The surface this binder covers is mostly β-sheet, with exposed hydrophobic side chains among polar ones and an acidic stretch beside a loop. It belongs to ribosome-associated protein Y (PSrp-1) from Bacteroidota, possibly just one domain of it. All structures and binding outcomes here are computed, not measured.

Target: MKITVQAMGLTPHQPLEEYLDKKLNKLDTFYDKILECQVFLKVENTSEKENKTTEIILAVPGDDIVVKKTCATFEEAIDKCYDIAKKLLIKKKEKN

Starting 76-residue minibinder: SRADAEELLEGIRLSRERAQNYVKGVLERDPEAMREAERAEREIDRLARRSKRNRARIKAQFFRFASYAREVVARA

This is the structural model for those sequences.
């Protein structure tokens, strides 16, 4: 699966990029028609501790699947996005 | 269809290309990059006008990438 990453306010280091790649490629196991996966990473301009936003857009037949989470770390936000994306892909597979 | 999927992927590719060139054009003061960003934007417009099935998705991708690009520039 093609995964592209756009980051703002950071340069993703290699372990974060590897985590993204390994985690998000697992989504192919739940739905086999993902055309592309786009990841946007952003540090929000706020005083909140939870200011690391991950947005994931899965290009699938029909409509896009879009999941967005803001957490204290990017890894946590990625995990939460993954969990929601997995459930949505399973639901999409169950439909004709 | 395969044709619909390829059309959407081209819209995404152009949107990413435009955003990257816009950032480079502004931050590095690179007029050639700015011309490439403008050319990509025109190609996105043409693709969206002829893409009745994917028009909304192509426009959404353009605005998503453009918003990120503007924010990158604003924070620099």
């Amino acid at each position: 699966m093609k995964i592209t990453v756009q980051a703002m306010g950071l340069t993703p280091h290699q372990p974060l990029e590897e985590y993204l790649d390994k985690k998000l490629n697992k989504l192919d196991t739940f739905y086999d028609k993902i055309l592309e996966c786009q990841v946007f990473l952003k540090v929000e301009n706020t005083s909140e501790k939870e200011n690391k936003t991950t947005e994931i857009i899965l290009a699938v037949p029909g409509d896009d699947i879009v999941v967005k989470k803001t957490c204290a770390t990017f890894e946590e936000a990625i995990d939460k996005c993954y969990d929601i994306a997995k459930k949505l892909l399973i639901k999409k597979k169950e439909k004709n | 269809s395969r044709a619909d999927a390829e059309e959407l992927l081209e819209g995404i590719r152009l949107s990413r290309e435009r955003a990257q060139n816009y950032v480079k054009g502004v931050l590095e003061r690179d007029p050639e990059a700015m011309r490439e960003a403008e050319r990509a934007e025109r190609e996105i417009d043409r693709l969206a006008r002829r893409s009745k099935r994917n028009r909304a998705r192509i426009k959404a991708q353009f605005f998503r990438f453009a918003s990120y690009a503007r924010e990158v520039v604003a924070r620099a």

The binder meets the target with helices 1 and 3. Each trial edits the working design, meaning the best so far, and is compared with it.

Trial 1 makes Arg75→Lys in helix 3, where the arginine lies against target Met8, near Lys42, and hydrogen-bonds to the Val43 backbone. Once lysine is in the sequence, predicted affinity is lower. No reliable binding pose emerges, perhaps because lysine cannot reproduce the guanidinium's backbone contact. Arg75 stays.

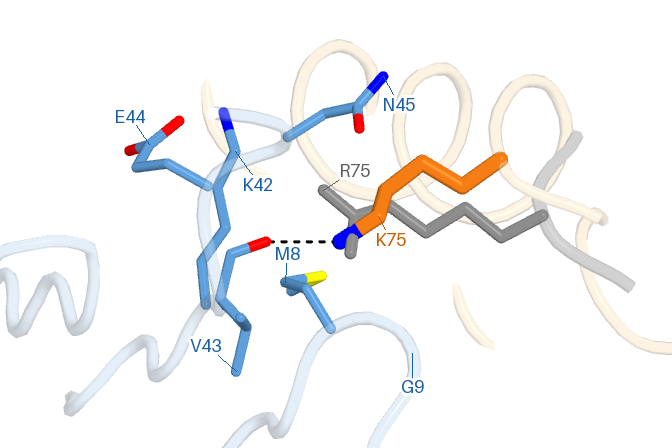
Arg75→Lys by target Met8, Lys42 and Val43, with the old side chain gray, the new orange and target residues blue. The close-ups each come from a single predicted structure, whose polar contacts are dashed; the text follows the consensus of the predictions, so the two can differ.

Trial 2 tries Ala5→Tyr in helix 1, where alanine touches target Leu35. If this edit is introduced, binding is expected to weaken. Tyrosine reaches target Pro61 too, and binder Tyr68 gains a hydrogen bond to the target's Ala7 backbone, but binder Leu9 leaves target Glu36. The ring may nudge the helix out of place, and it is not kept.

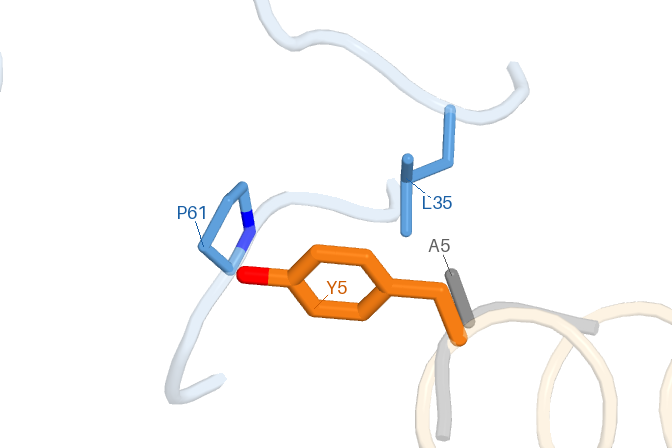
Ala5→Tyr beside target Leu35 and Pro61.

Trial 3 is Leu8→Trp, at a helix 1 residue that only grazes target Leu35 and Ala59. Against this target, the variant is predicted to be a far worse binder than the working design. It cannot be placed with confidence, which suggests too little room for an indole. Leu8 remains.

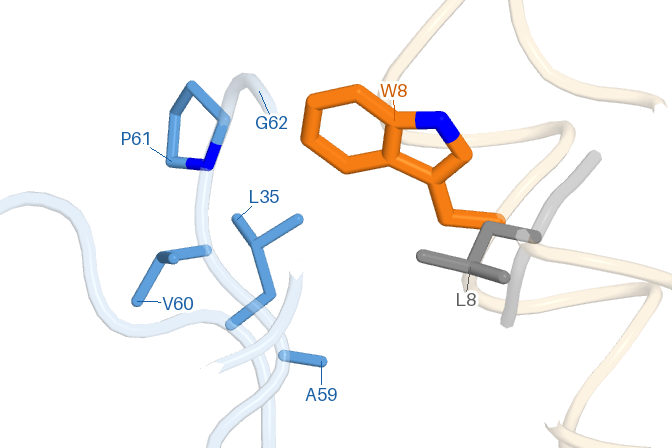
Leu8→Trp near target Leu35 and Ala59.

Trial 4 makes Tyr68→Phe, taking the hydroxyl off a helix 3 ring that rests on target Met8 and Phe40. The predicted effect on binding: probable improvement. Phenylalanine keeps both contacts and adds target Gln6 and Ala7, while binder Arg57 settles against target Gly62. A wholly nonpolar ring probably sits better on this greasy patch. Phe68 is carried forward.

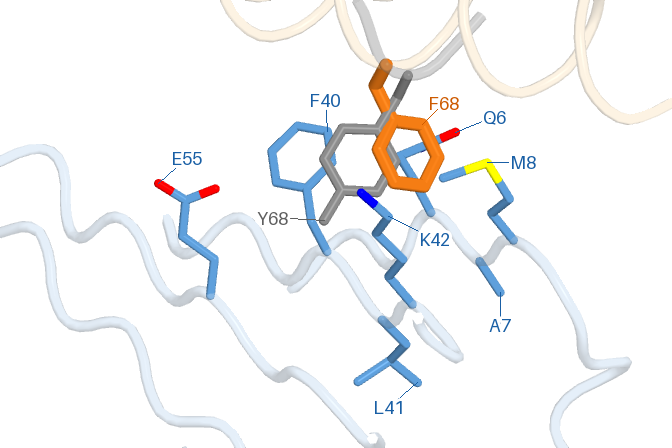
Tyr68→Phe among target Gln6, Ala7, Met8 and Phe40.

Trial 5 tests Phe65→Ile, one turn away, where the ring covers target Gln6, Gln38 and Phe40. With isoleucine in place, computed affinity is far lower. There is no dependable pose, but a short, β-branched side chain plausibly fails to span those residues. The edit is dropped.

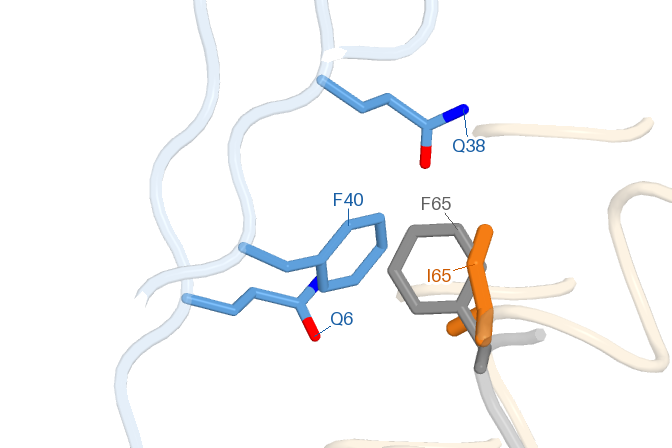
Phe65→Ile facing target Gln6, Gln38 and Phe40.

Trial 6 repeats Ala5→Tyr at the contact with target Leu35, now in the Phe68 binder. If tyrosine goes in here, modelled binding weakens. It again touches target Leu35 and Pro61, and binder Ile12 meets target Gln38. These added contacts do not explain the setback. Ala5 stays.

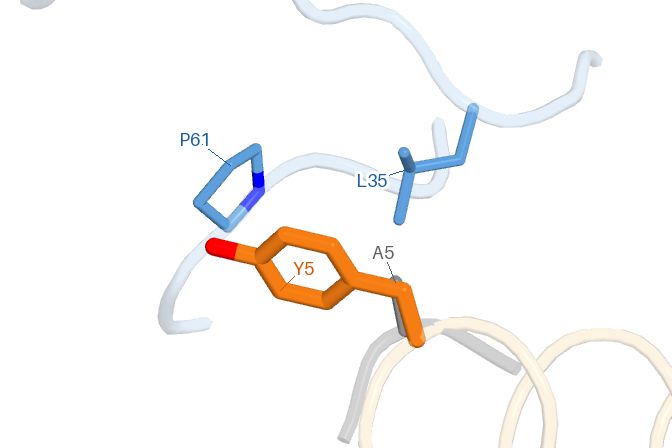
Ala5→Tyr with target Leu35 and Pro61.

Trial 7 combines Gly25→Ala, Ala56→Lys, Ser67→Arg and Phe68→Tyr. Of the old residues, only Phe68 steadily touches the target, at Gln6, Ala7, Met8 and Phe40. This variant is predicted to be a much poorer binder than the working design. Ala25 and Lys56 make no lasting contact, and Arg67 pairs with target Glu55 but approaches the target's positive Lys68. Binder Tyr68 loses target Gln6 and Ala7, while binder Glu71 and Arg75 come off target Met8. Repulsion and the restored hydroxyl may both contribute. None of the edits is kept.

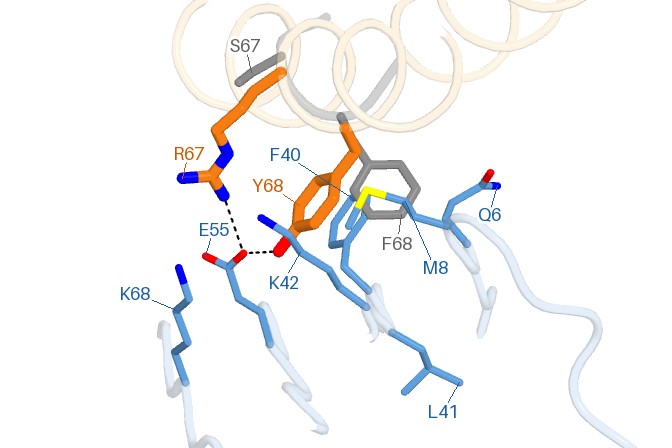
Phe68→Tyr and Ser67→Arg near target Met8, Phe40, Glu55 and Lys68.

Trial 8 makes Arg57→Ile in helix 3. The arginine hydrogen-bonds to the target backbone at Val60 and Gly62, leans on Gly62 and Asp63, and forms a salt bridge with Asp64. The prediction for this edit: probably a wash. Isoleucine has no steady contact and the binder sits differently, so the new pose may offset the losses. Arg57 is retained.

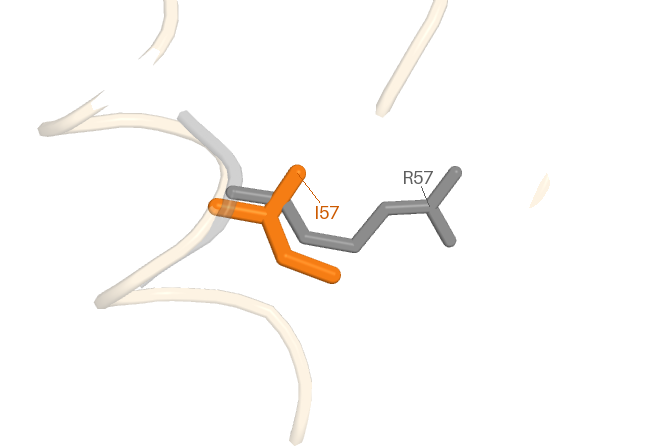
Arg57→Ile, with the old binder laid onto the new pose.

Trial 9, Glu71→Asp, shortens a helix 3 residue that touches target Met8 and pairs with Lys42. Once aspartate is in the sequence, expected affinity is about unchanged. Both contacts survive, so either length of acid seems to serve. The working design keeps Glu71.

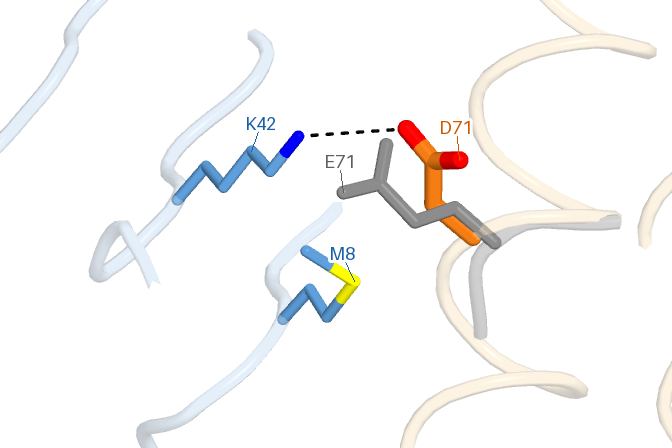
Glu71→Asp beside target Met8 and Lys42.

Trial 10 puts Ala5→Trp at the contact with target Leu35. If tryptophan is introduced, binding is predicted to weaken sharply. No trustworthy pose results. Taken with tyrosine, this suggests that bulky, rigid rings fit poorly here, and the edit is discarded.

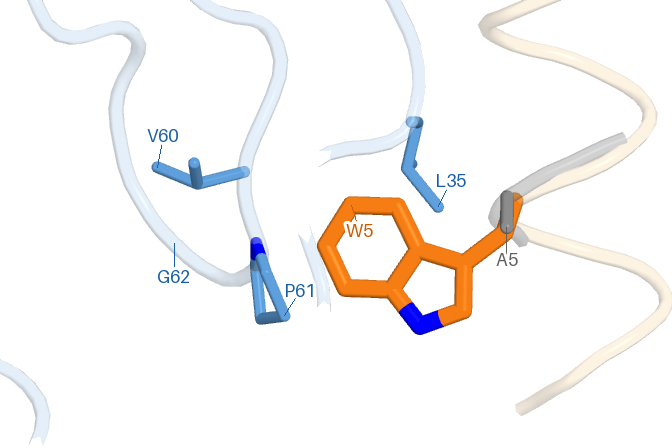
Ala5→Trp near target Leu35, Val60, Pro61 and Gly62.

Trial 11 joins Leu9→Tyr, Arg16→Tyr, Arg57→Glu and Val72→Leu. Leu9 touches target Leu35 and Glu36, Arg16 touches target Thr4 and pairs with Glu36, Arg57 holds the stretch around target Asp64, and Val72 meets target Met8. The variant is modelled as a worse binder than the working design. The pose changes, and none of the new residues keeps steady contact. Losing salt bridges to the target's acids is a plausible cause, though no single edit can be blamed. All are dropped.

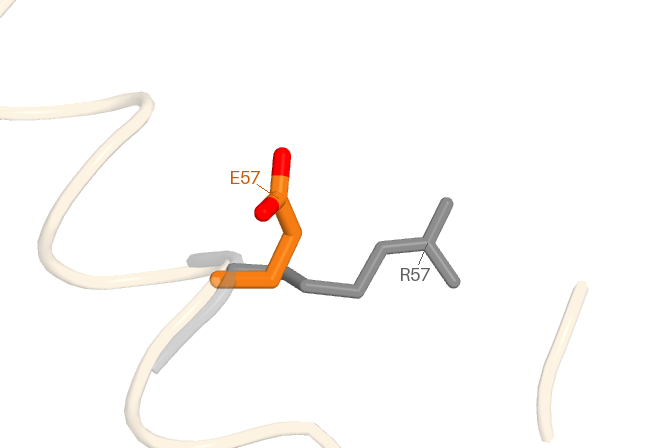
Arg57→Glu, with the old binder superimposed on the new pose.

Trial 12, Glu71→Asn, neutralizes the residue that contacts target Met8 and Lys42. Its computed effect on binding: probable impairment. Asparagine holds neither partner, binder Gln61 loses target Gln38, and binder Arg64 loses target Phe40 and Glu55. Since aspartate is tolerated, the negative charge probably helps hold helix 3 in position. Glu71 stays.

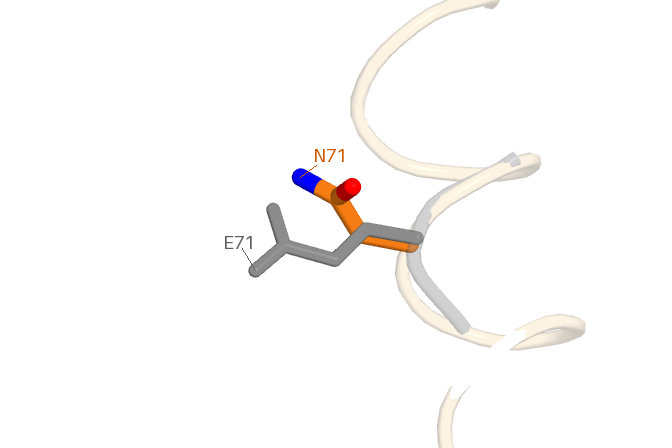
Glu71→Asn, with the old binder overlaid on the new pose.

Trial 13 makes Gln61→His in helix 3, where glutamine hydrogen-bonds to target Gln38. Once histidine is in, predicted affinity is far higher. The ring lies against target Asp64 and hydrogen-bonds to it. Binder Ile12 and Arg16 take up target Gln38, and binder Arg57 moves a backbone hydrogen bond from target Gly62 to Asp63. A compact hydrogen-bond donor seems well suited to this acidic stretch. His61 joins the working design.

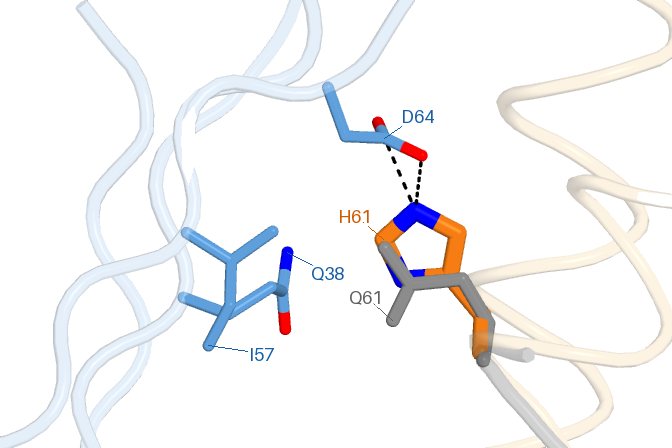
Gln61→His among target Gln38, Ile57 and Asp64.

Trial 14 tries Ala19→Met at a helix 1 position with no stable target contact. If methionine is introduced, binding is expected to stay about the same. It reaches target Gln6 while binder Phe65 loses that residue, apparently an even trade. Ala19 remains.

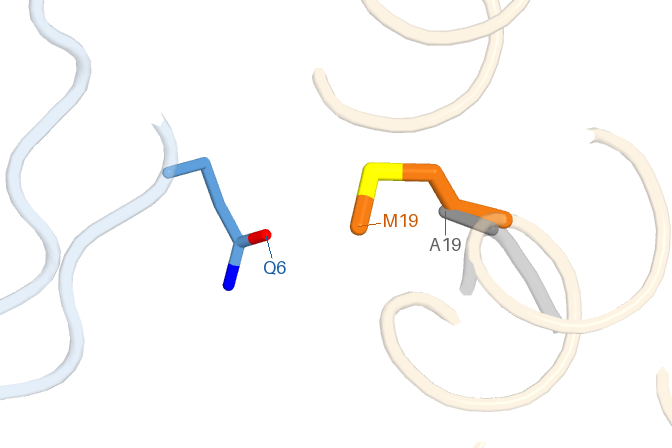
Ala19→Met next to target Gln6.

Trial 15 combines Ala5→Arg, Ala60→Arg, Arg64→His and Phe65→Gln. Ala5 touches target Leu35, and Ala60 has no steady partner. Arg64 lies on target Phe40 and Ile57 and pairs with Glu55, while Phe65 covers target Gln6, Gln38 and Phe40. For this target, the variant is predicted to be a better binder than the working design.

Arg5 keeps target Leu35, and Arg60 forms salt bridges with target Asp63 and Asp64. His64 preserves the packing and hydrogen-bonds to target Glu55. Gln65 stays on target Phe40 and hydrogen-bonds to Gln6 and Gln38, the latter now bonded by binder His61 too. Better polar matching probably explains the gain, but the credit cannot be divided. All four edits are carried forward.

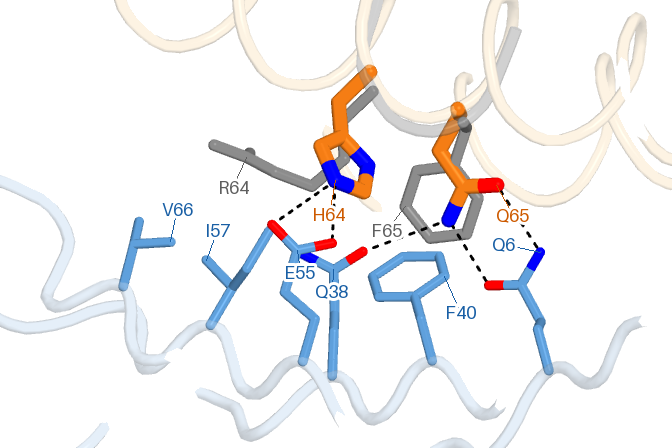
Arg64→His and Phe65→Gln facing target Gln6, Gln38, Phe40, Glu55 and Ile57.

Trial 16 makes Arg16→Tyr, Arg57→Lys, His64→Tyr and Gln65→Thr. Arg16 engages target Thr4, Gln6 and Glu36, Arg57 holds target Val60, Asp63 and Asp64, and His64 and Gln65 make the contacts just described. The modelled effect on binding: probable severe impairment. Without a reliable pose the cause is uncertain, though threonine is β-branched like the earlier isoleucine at 65. The set is rejected.

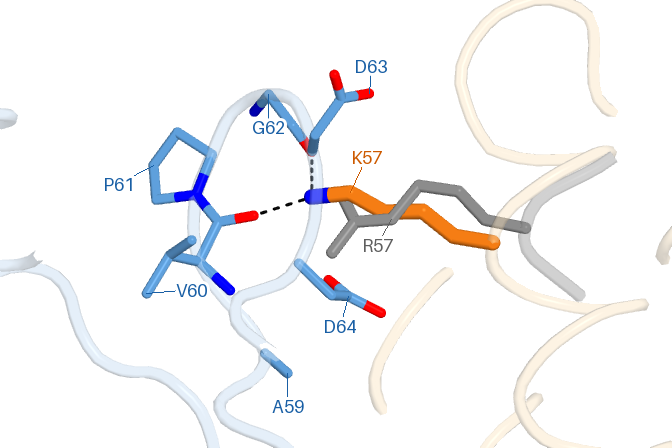
Arg57→Lys near target Val60, Gly62, Asp63 and Asp64.

The best design overall comes from trial 15 and carries Ala5→Arg, Ala60→Arg, Gln61→His, Arg64→His, Phe65→Gln and Tyr68→Phe. It is predicted to bind far better than the start, with a confidently modelled interface.

Final sequence: SRADREELLEGIRLSRERAQNYVKGVLERDPEAMREAERAEREIDRLARRSKRNRARIKRHFFHQASFAREVVARA

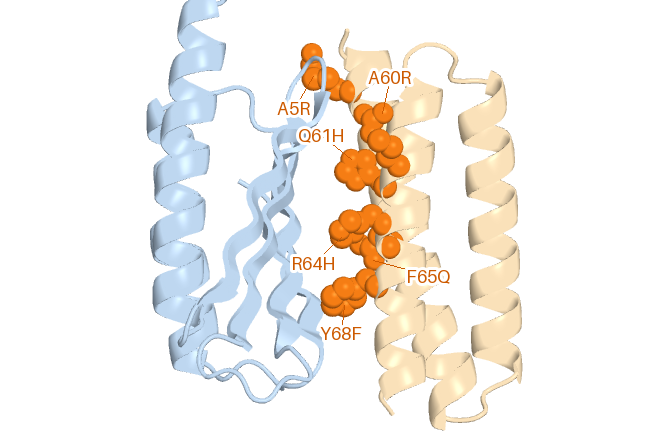
The final complex, with the target pale blue, the binder pale orange and side chains that differ from the start as orange spheres.

The predictions favor a binder whose helix 3 follows the target's changing chemistry. Arg57, Arg60 and His61 offer positive charge or hydrogen bonds to target Asp63 and Asp64. His64 and Gln65 cover target Phe40 while bonding to its polar neighbors. Nonpolar Phe68 and Val72 rest on target Met8, an acid at binder position 71 pairs with target Lys42, and Arg75 reaches the target backbone. Helix 1 adds support through Arg5, Leu9, Ile12 and Arg16. Among the gains, only His61 and Phe68 are isolated by single edits.

The predictions disfavor large aromatics at binder positions 5 and 8, β-branching at 65, a ring hydroxyl at 68, loss of the charge at 71 and lysine at 75.